# An antibody Fv against an anti-sigma factor antagonist

Target, an anti-sigma factor antagonist from Streptomycetaceae: MTQISPSHIDPSSRATLTTARIGSVLVLRLAGELDLASGTILDEASATDASMIVFDLSRLDFCDSTGLNILLRLRLDAERRGIPVHVAAAPRQVARLLEITGAAQIFPMHDSVETAMSTLSGEQG

Starting Fv, numbered sequentially along its heavy (H:) and light (L:) chains: VH: EVKLLESGGGLVQPGGSLKLSCAASGFTFSDYWMNWVRQAPGKGLEWIGEISRDSAFINYTPSLKDKFIISRDNAKNTLYLQMIKVRSEDTALYYCVRDTPGLEALYSWGQGTLVTVSA VL: QAVVTQESALTTSPGETVTLTCRSSTGAMTRRRYVNWVQEKPDHLFTGLIGGMNNRLPGVPARFSGSLIGDKAALTITGAQTEDEAIYFCALALPFHMVFGGGTKLTVL

Co-folded model of the target and the binder:
């Protein structure tokens, strides 16, 4: 049973955000173009009582260094609260940015949200 | 001078397997994403897939995903393409292509290695 | 599935300006949807010309330029030369793969 929160949409941004909670996991689905115009898109996605946050990037068409910084800021805040942040389904353009900048060493990377969630399946060591 | 030399092509029967190699020289191989592209006789180009510098990202054309395995050995400056259960439609020239980081540009190409799948 | 369409053939003369186009079935081209241009000369001699829609790659003559014209990617050769006779492919970078157009045979007479 998945509950979808209303999208947070910055009127000046080409990117959109859809949130979903799947069990103890918060899924943040980004779509469109994540850039300078998207500066407030994650403001409402404050850390909550979650076992992990997963960025679902499968619908993201573009991300530049400003967009990446938006993701990194949320990661920093969440991890200070003990909530790990994973990336799922990064498109090729985004994957290249993550790799060139070294951010792929920071985020655990997965092919899908399902795969990212499987890191919590069953027992935690 | 950038050089990409494909090898391992030849005649193979349907259902067989083949592993192609691409020897790279003239640049720091581990700094570049690498690609495989093919051209069947009388046809245009088909992108097969790509591999990141440390193999953390590997992408394939969806219809080819289960037919090919791309890998690399940075210590040997070599890119590989494993072909699985080949079919006649896999007959093509297979090209090794160096990417330009940040631009996704298919800049430097090898001369290709021919794979012929014949009953 | 995306289909990338190019003119099958174009003819020009030395000194003329010619424009090759590249259109995607899945929507309009933009600066942020990367398009690459690749030249094929005989026999199967490939080289990249343009990356990222409009960035000329090293060693590519200045007469080659990439642009966005309406909803199409375009390769323009300003002052075509006889050695520009070749097949030109565009490649559209999609979120999880890349798709080539069918190629344009350019004849320079």
């Amino acid at each position: 049973m998945t509950q979808i929160s209303p999208s947070h949409i910055d009127p000046s941004s080409r990117a959109t955000l859809t949130t979903a909670r799947i069990g103890s996991v918060l899924v943040l689905r980004l779509a469109g173009e994540l850039d300078l115009a998207s500066g407030t898109i994650l403001d409402e996605a404050s850390a909550t009582d979650a076992s992990m946050i997963v960025f679902d990037l499968s619908r993201l068409d573009f991300c530049d260094s400003t967009g990446l910084n938006i993701l990194l800021r949320l990661r920093l805040d969440a991890e200070r609260r003990g909530i790990p942040v994973h990336v799922a389904a990064a498109p090729r353009q985004v994957a290249r940015l993550l790799e060139i900048t070294g951010a792929a060493q920071i985020f655990p990377m997965h092919d899908s949200v399902e795969t990212a969630m499987s890191t919590l399946s069953g027992e935690q060591g | 001078e950038v050089k990409l030399l494909e090898s391992g092509g030849g005649l193979v029967q349907p259902g067989g397997s083949l592993k192609l190699s691409c020897a790279a020289s003239g640049f720091t191989f581990s700094d570049y994403w690498m690609n495989w592209v093919r051209q069947a006789p009388g046809k245009g180009l088909e992108w097969i897939g790509e591999i990141s510098r440390d193999s953390a990202f590997i992408n394939y054309t969806p219809s080819l995903k289960d037919k090919f395995i791309i890998s690399r050995d940075n210590a040997k400056n070599t890119l590989y393409l494993q072909m699985i259960k080949v079919r006649s439609e896999d007959t093509a020239l297979y090209y090794c292509v160096r990417d330009t980081p940040g631009l996704e540009a298919l800049y430097s190409w090898g001369q290709g290695t021919l794979v012929t799948v014949s009953a | 599935q995306a289909v990338v369409t190019q003119e099958s053939a174009l003819t020009t003369s030395p000194g003329e300006t010619v424009t090759l186009t590249c259109r995607s079935s899945t929507g309009a081209m933009t600066r942020r949807r990367y398009v690459n241009w690749v030249q094929e000369k005989p026999d199967h001699l490939f080289t990249g010309l343009i990356g990222g829609m409009n960035n000329r790659l090293p060693g590519v003559p200045a007469r080659f330029s990439g642009s966005l014209i309406g909803d199409k990617a375009a390769l323009t050769i300003t002052g075509a030369q006889t050695e520009d006779e070749a097949i030109y492919f565009c490649a559209l970078a999609l979120p999880f793969h890349m798709v080539f157009g069918g190629g344009t045979k350019l004849t320079v007479l």

All structures here, and all verdicts on whether binding rises, falls or holds, are computed rather than measured.

## The binder's loops near target F62 and D61

Should H:F57I/L:R32Y be adopted, the target is predicted to be held more weakly. H:F57 packs against target A95, A104 and M109 (unprefixed residues are always the target's), whereas isoleucine reaches only A95. Tyrosine still touches F62 but gives up the salt bridges from L:R32 to E33 and D35. Neighboring L:R31 picks up E33, apparently without making good the losses.

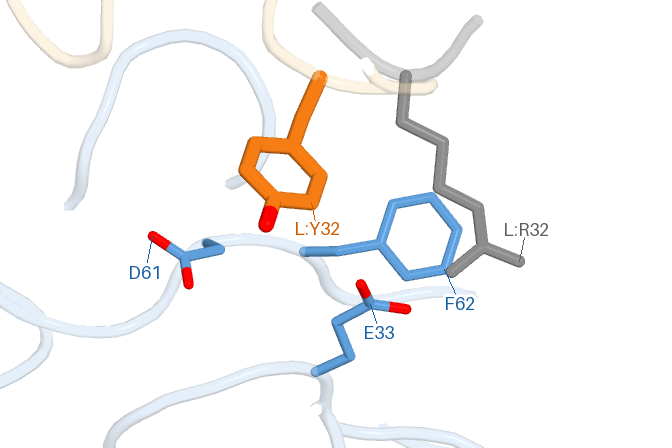
L:R32Y near target E33, D61 and F62, with the old binder laid onto the new pose; in close-ups, old side chains are gray, new ones orange and target residues blue. Here and below, any dashes link polar atoms that lie close in one sampled model; the text counts only contacts that most of the models share.

L:A28P/L:P95K renders the binder stickier in the model and becomes the running best. Position L:28 makes no steady contact with either side chain. In CDR-L3, lysine keeps the proline's backbone hydrogen bond to R92 and adds a salt bridge to D61, a hydrogen bond to the R59 backbone and packing on P91. A long, positive side chain suits this acidic spot and probably explains the gain, though it is not tested alone.

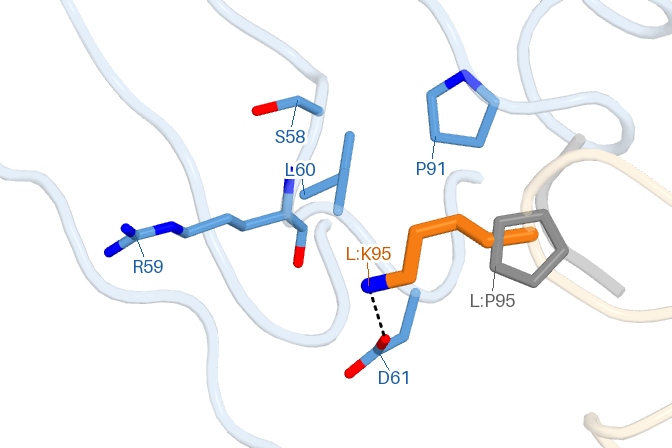
L:P95K beside target S58, R59, L60, D61 and P91.

The H:F57N/L:K95Y/L:M98W variant is predicted to associate far less readily than the running best. No reliable pose emerges, so its contacts are unknown. It removes both the phenyl ring on the hydrophobic patch and the charge facing D61, while adding bulk near R92.

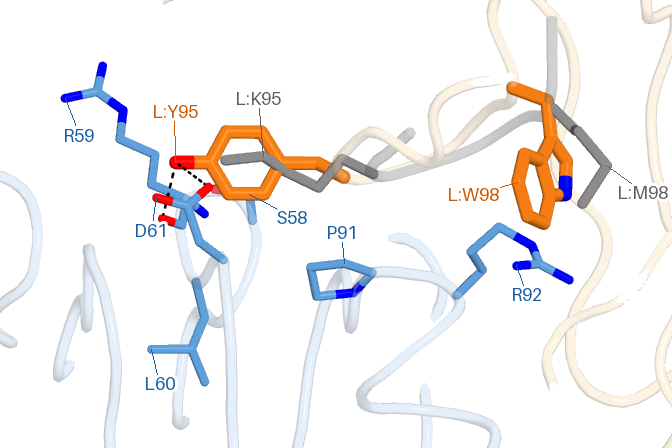
L:K95Y/L:M98W with target S58 to D61, P91 and R92.

## Target R96 and the flanking CDR-L1 site

With H:D99N/L:L94I, the expected hold on the target is much weaker. In CDR-H3, H:D99 forms a salt bridge with R96, which the similarly sized but neutral asparagine only grazes. Leucine and isoleucine at L:94 both make little contact with R92, so the lost charge is the likelier cause.

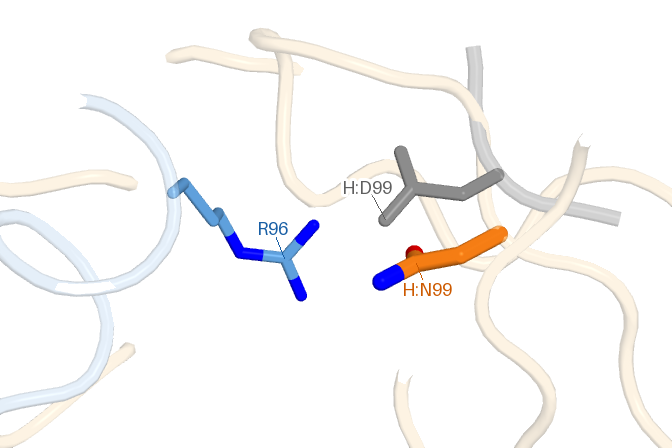
H:D99N beside target R96.

H:W33D/L:R32L makes the binder far less sticky in prediction, and the model cannot place it with confidence. The tryptophan of CDR-H1 had packed on R96 and E99 and hydrogen-bonded to the latter. Aspartate cannot supply that broad surface, nor can leucine replace the salt bridges of L:R32.

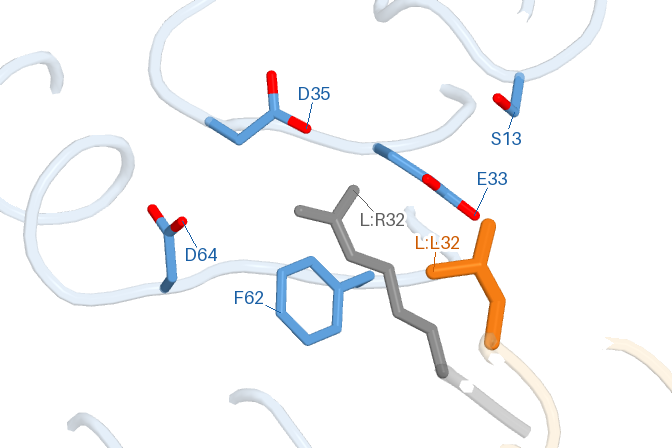
L:R32L near target E33, D35 and F62, with the variant laid onto the earlier pose.

The L:R32Y/L:Y34F/L:L94A variant is expected to associate much less readily. Neither new aromatic residue in CDR-L1 holds a steady contact, and L:R33 takes over at E33 and F62. Across the interface, H:E50 loses its packing on R92 and H:R53 a backbone hydrogen bond to E99, suggesting that the whole Fv sits differently.

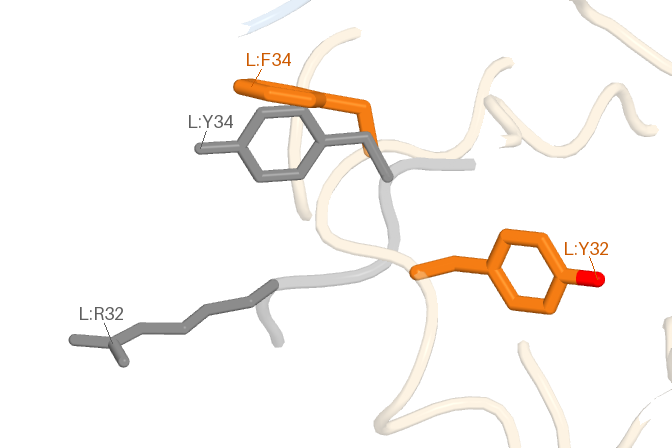
L:R32Y/L:Y34F, with the old binder laid onto the new pose and no target residue close enough to draw.

Should H:D99E/L:A93S be adopted, the modelled hold tightens, and this pair is carried forward. Glutamate preserves the salt bridge to R96 with a longer reach, while serine's hydroxyl gives L:93 a hydrogen bond to R92, which alanine scarcely touched. L:L94 gains a backbone hydrogen bond to R92, although H:E104 loses its salt bridge to R96. Either swap, or both, could account for the improvement.

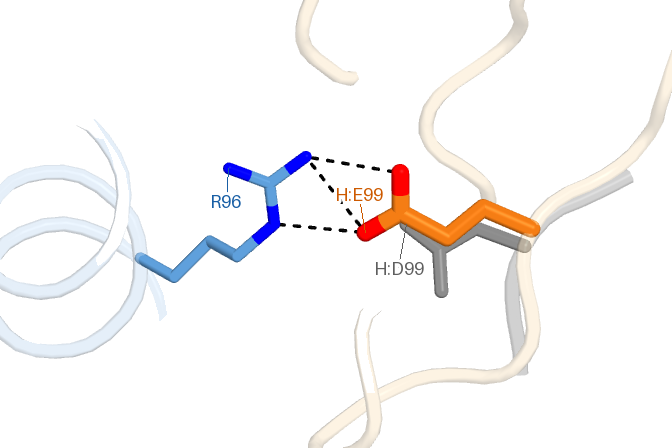
H:D99E beside target R96.

## CDR-L3 and the hydrophobic patch at target A104

H:F57M/L:K95L leaves the binder far less sticky by computation. Methionine retains only A95 of the hydrophobic patch. Leucine keeps P91 and the backbone bond to R92, but loses the D61 salt bridge and the lysine's packing along S58 to D61. New hydrogen bonds from CDR-L1 to Q93 and D61 do not appear to compensate.

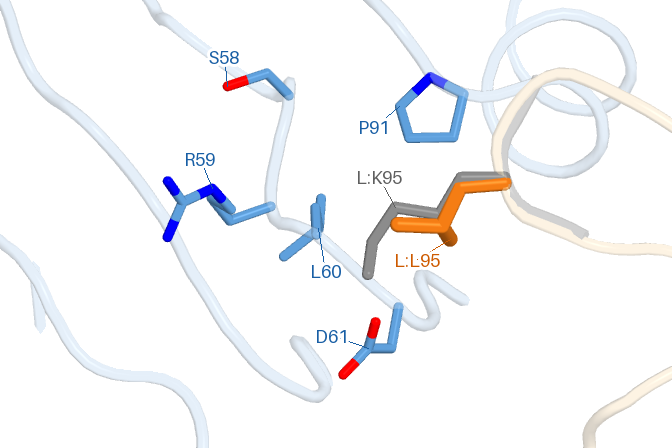
L:K95L beside target S58 to D61 and P91.

The H:F57T/L:L94A variant is predicted to associate about as readily as the running best, which stays in place. Threonine all but leaves the hydrophobic patch, and L:94 loses its backbone bond to R92. The contacts do not explain this tolerance. It does suggest that the earlier variants altering H:F57 suffered more from their light-chain swaps.

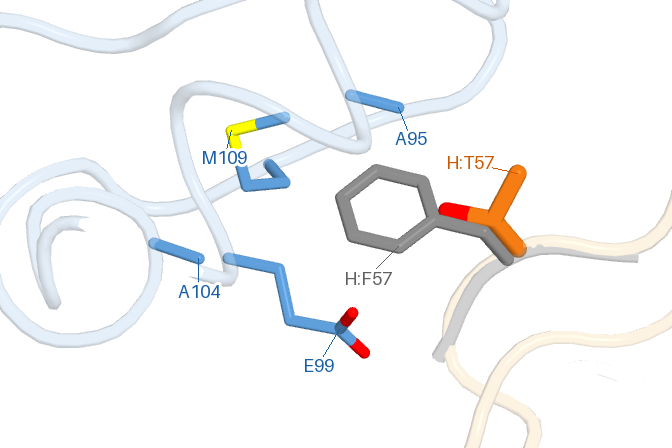
H:F57T near target A95, E99, A104 and M109.

If L:R32D/L:S93Q is adopted, the target is expected to be held more weakly. Glutamine maintains the hydrogen bond to R92. Aspartate, however, forfeits the salt bridges to E33 and D35 and lies close to D61, where like charges probably repel. L:R31 again steps in at E33 and F62.

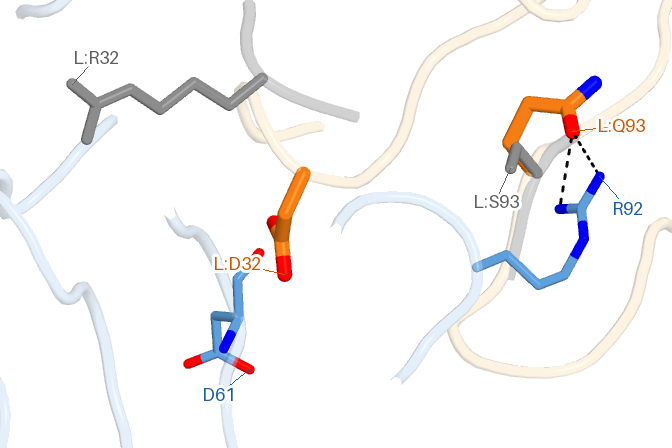
L:R32D/L:S93Q with target D61 and R92, the old binder laid onto the new pose.

H:S52P/L:L94R/L:K95L renders the binder much less sticky in the model, with no dependable pose. The lysine facing D61 is again missing, arginine brings positive charge near R92, and proline may distort CDR-H2. These effects cannot be separated.

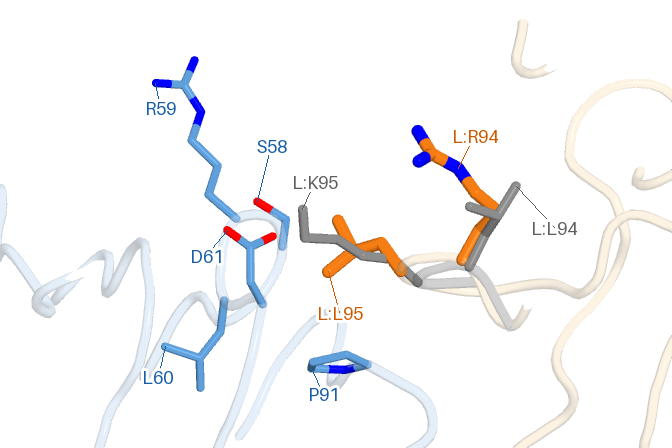
L:K95L/L:L94R with target S58 to D61 and P91.

## The helical face from target R92 to E99

The H:W33F/H:E50Y variant is computed to associate far less readily, and it too lacks a trustworthy pose. H:E50 had formed salt bridges with both R92 and R96, which neutral tyrosine cannot do. Phenylalanine stays aromatic but lacks the ring NH that lets tryptophan hydrogen-bond to E99.

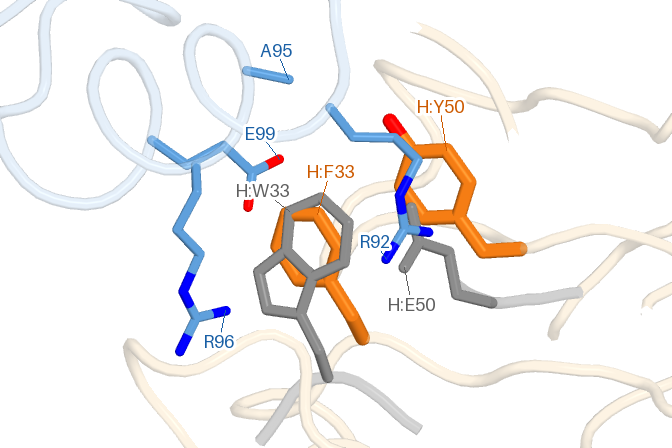
H:W33F/H:E50Y with target R92, A95, R96 and E99.

Should H:R53G/H:D54S/H:A56I be adopted, the predicted hold is tighter, making this the running best. Serine replaces an acid lying close to E99 and hydrogen-bonds to that residue through both side chain and backbone. Glycine gives up the arginine's salt bridge but keeps the backbone bond. H:S52 now hydrogen-bonds to E99 as well, while H:W33 trades E99 for A95. Isoleucine reaches A104 and M109, where alanine made no steady contact. Relieved repulsion and added hydrophobic packing plausibly both contribute.

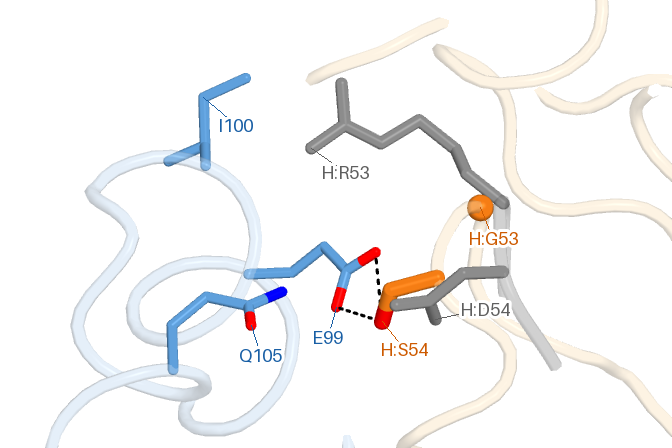
H:R53G/H:D54S near target E99, I100 and Q105.

H:E50R/H:S54D/H:E99D makes the binder far less sticky in prediction, and no confident placement is found. Two of the swaps restore aspartates that earlier, well-placed designs carried. Suspicion therefore falls mainly on H:E50R, which puts a positive charge where an acid paired with R92 and R96.

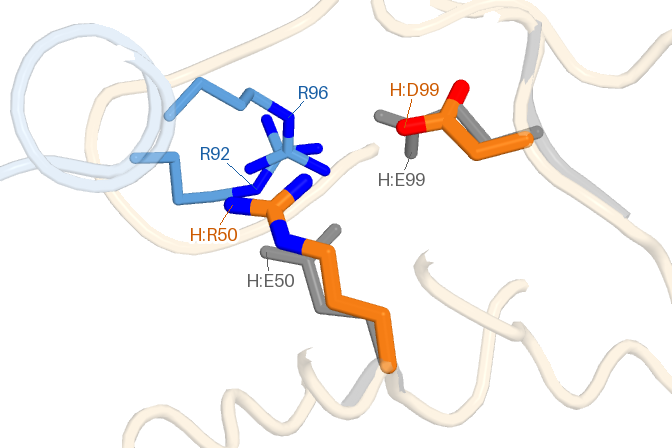
H:E50R/H:E99D with target R92 and R96, the variant laid onto the earlier pose.

The H:W33D/H:S52Q/L:H97Q variant is expected to associate much less readily than the running best. Aspartate gains a salt bridge to R96 but loses the tryptophan's packing on A95 and R96. H:Q52 moves onto those residues and abandons the serine's hydrogen bond to E99, while L:97 keeps its backbone bond to R92. The extra charge pair seems a poor exchange for the ring and that hydrogen bond.

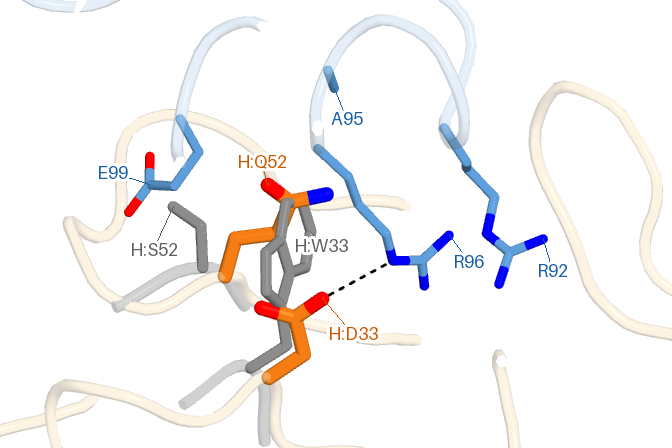
H:S52Q/H:W33D with target R92, A95, R96 and E99.

With L:H97Y/L:M98E, the target is predicted to be held about equally tightly, and the running best is retained. Tyrosine preserves the backbone bond to R92. Glutamate adds a salt bridge to R92, which methionine hardly touched, and H:E104 regains one to R96. Both arginines already have acidic partners, so further pairing may barely repay the cost of shedding water.

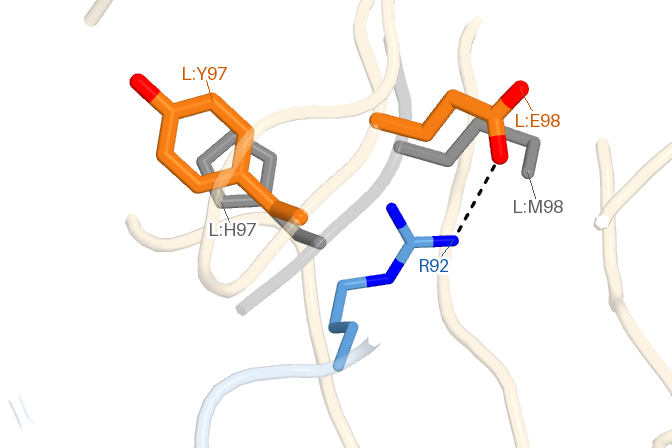
L:H97Y/L:M98E beside target R92.

## The interface as a whole

The best design carries H:R53G/H:D54S/H:A56I/H:D99E and L:A28P/L:A93S/L:P95K. It is predicted to bind far better than the starting Fv, with a confidently modelled interface.

Final sequence: VH: EVKLLESGGGLVQPGGSLKLSCAASGFTFSDYWMNWVRQAPGKGLEWIGEISGSSIFINYTPSLKDKFIISRDNAKNTLYLQMIKVRSEDTALYYCVRETPGLEALYSWGQGTLVTVSA VL: QAVVTQESALTTSPGETVTLTCRSSTGPMTRRRYVNWVQEKPDHLFTGLIGGMNNRLPGVPARFSGSLIGDKAALTITGAQTEDEAIYFCALSLKFHMVFGGGTKLTVL

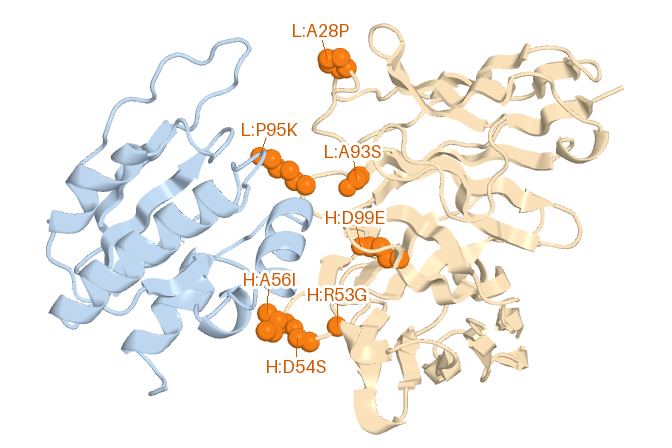
The final complex, with the target pale blue, the binder pale orange and side chains that differ from the start as orange spheres.

The predictions favor a binder that meets target R92 and R96 with acids at H:50, H:99 and H:104, a tryptophan at H:33 over A95 and R96, and hydrogen bonds to R92 from L:S93 and the CDR-L3 backbone. Target E99 is best served by small, neutral hydrogen-bonding residues at H:52 to H:54. The A104 and M109 patch accepts hydrophobic side chains at H:56 and H:57, although the ring at H:57 appears dispensable. On the light chain, lysine at L:95 is favored for D61, and arginine at L:32 for E33 and F62.

The models disfavor neutralizing or reversing the charges at H:50, H:99, L:32 and L:95, replacing H:W33, and placing acids beside D61 or E99. Additional salt bridges to the target's arginines do not necessarily improve predicted binding. Because every variant combines swaps, these preferences remain inferences about individual positions.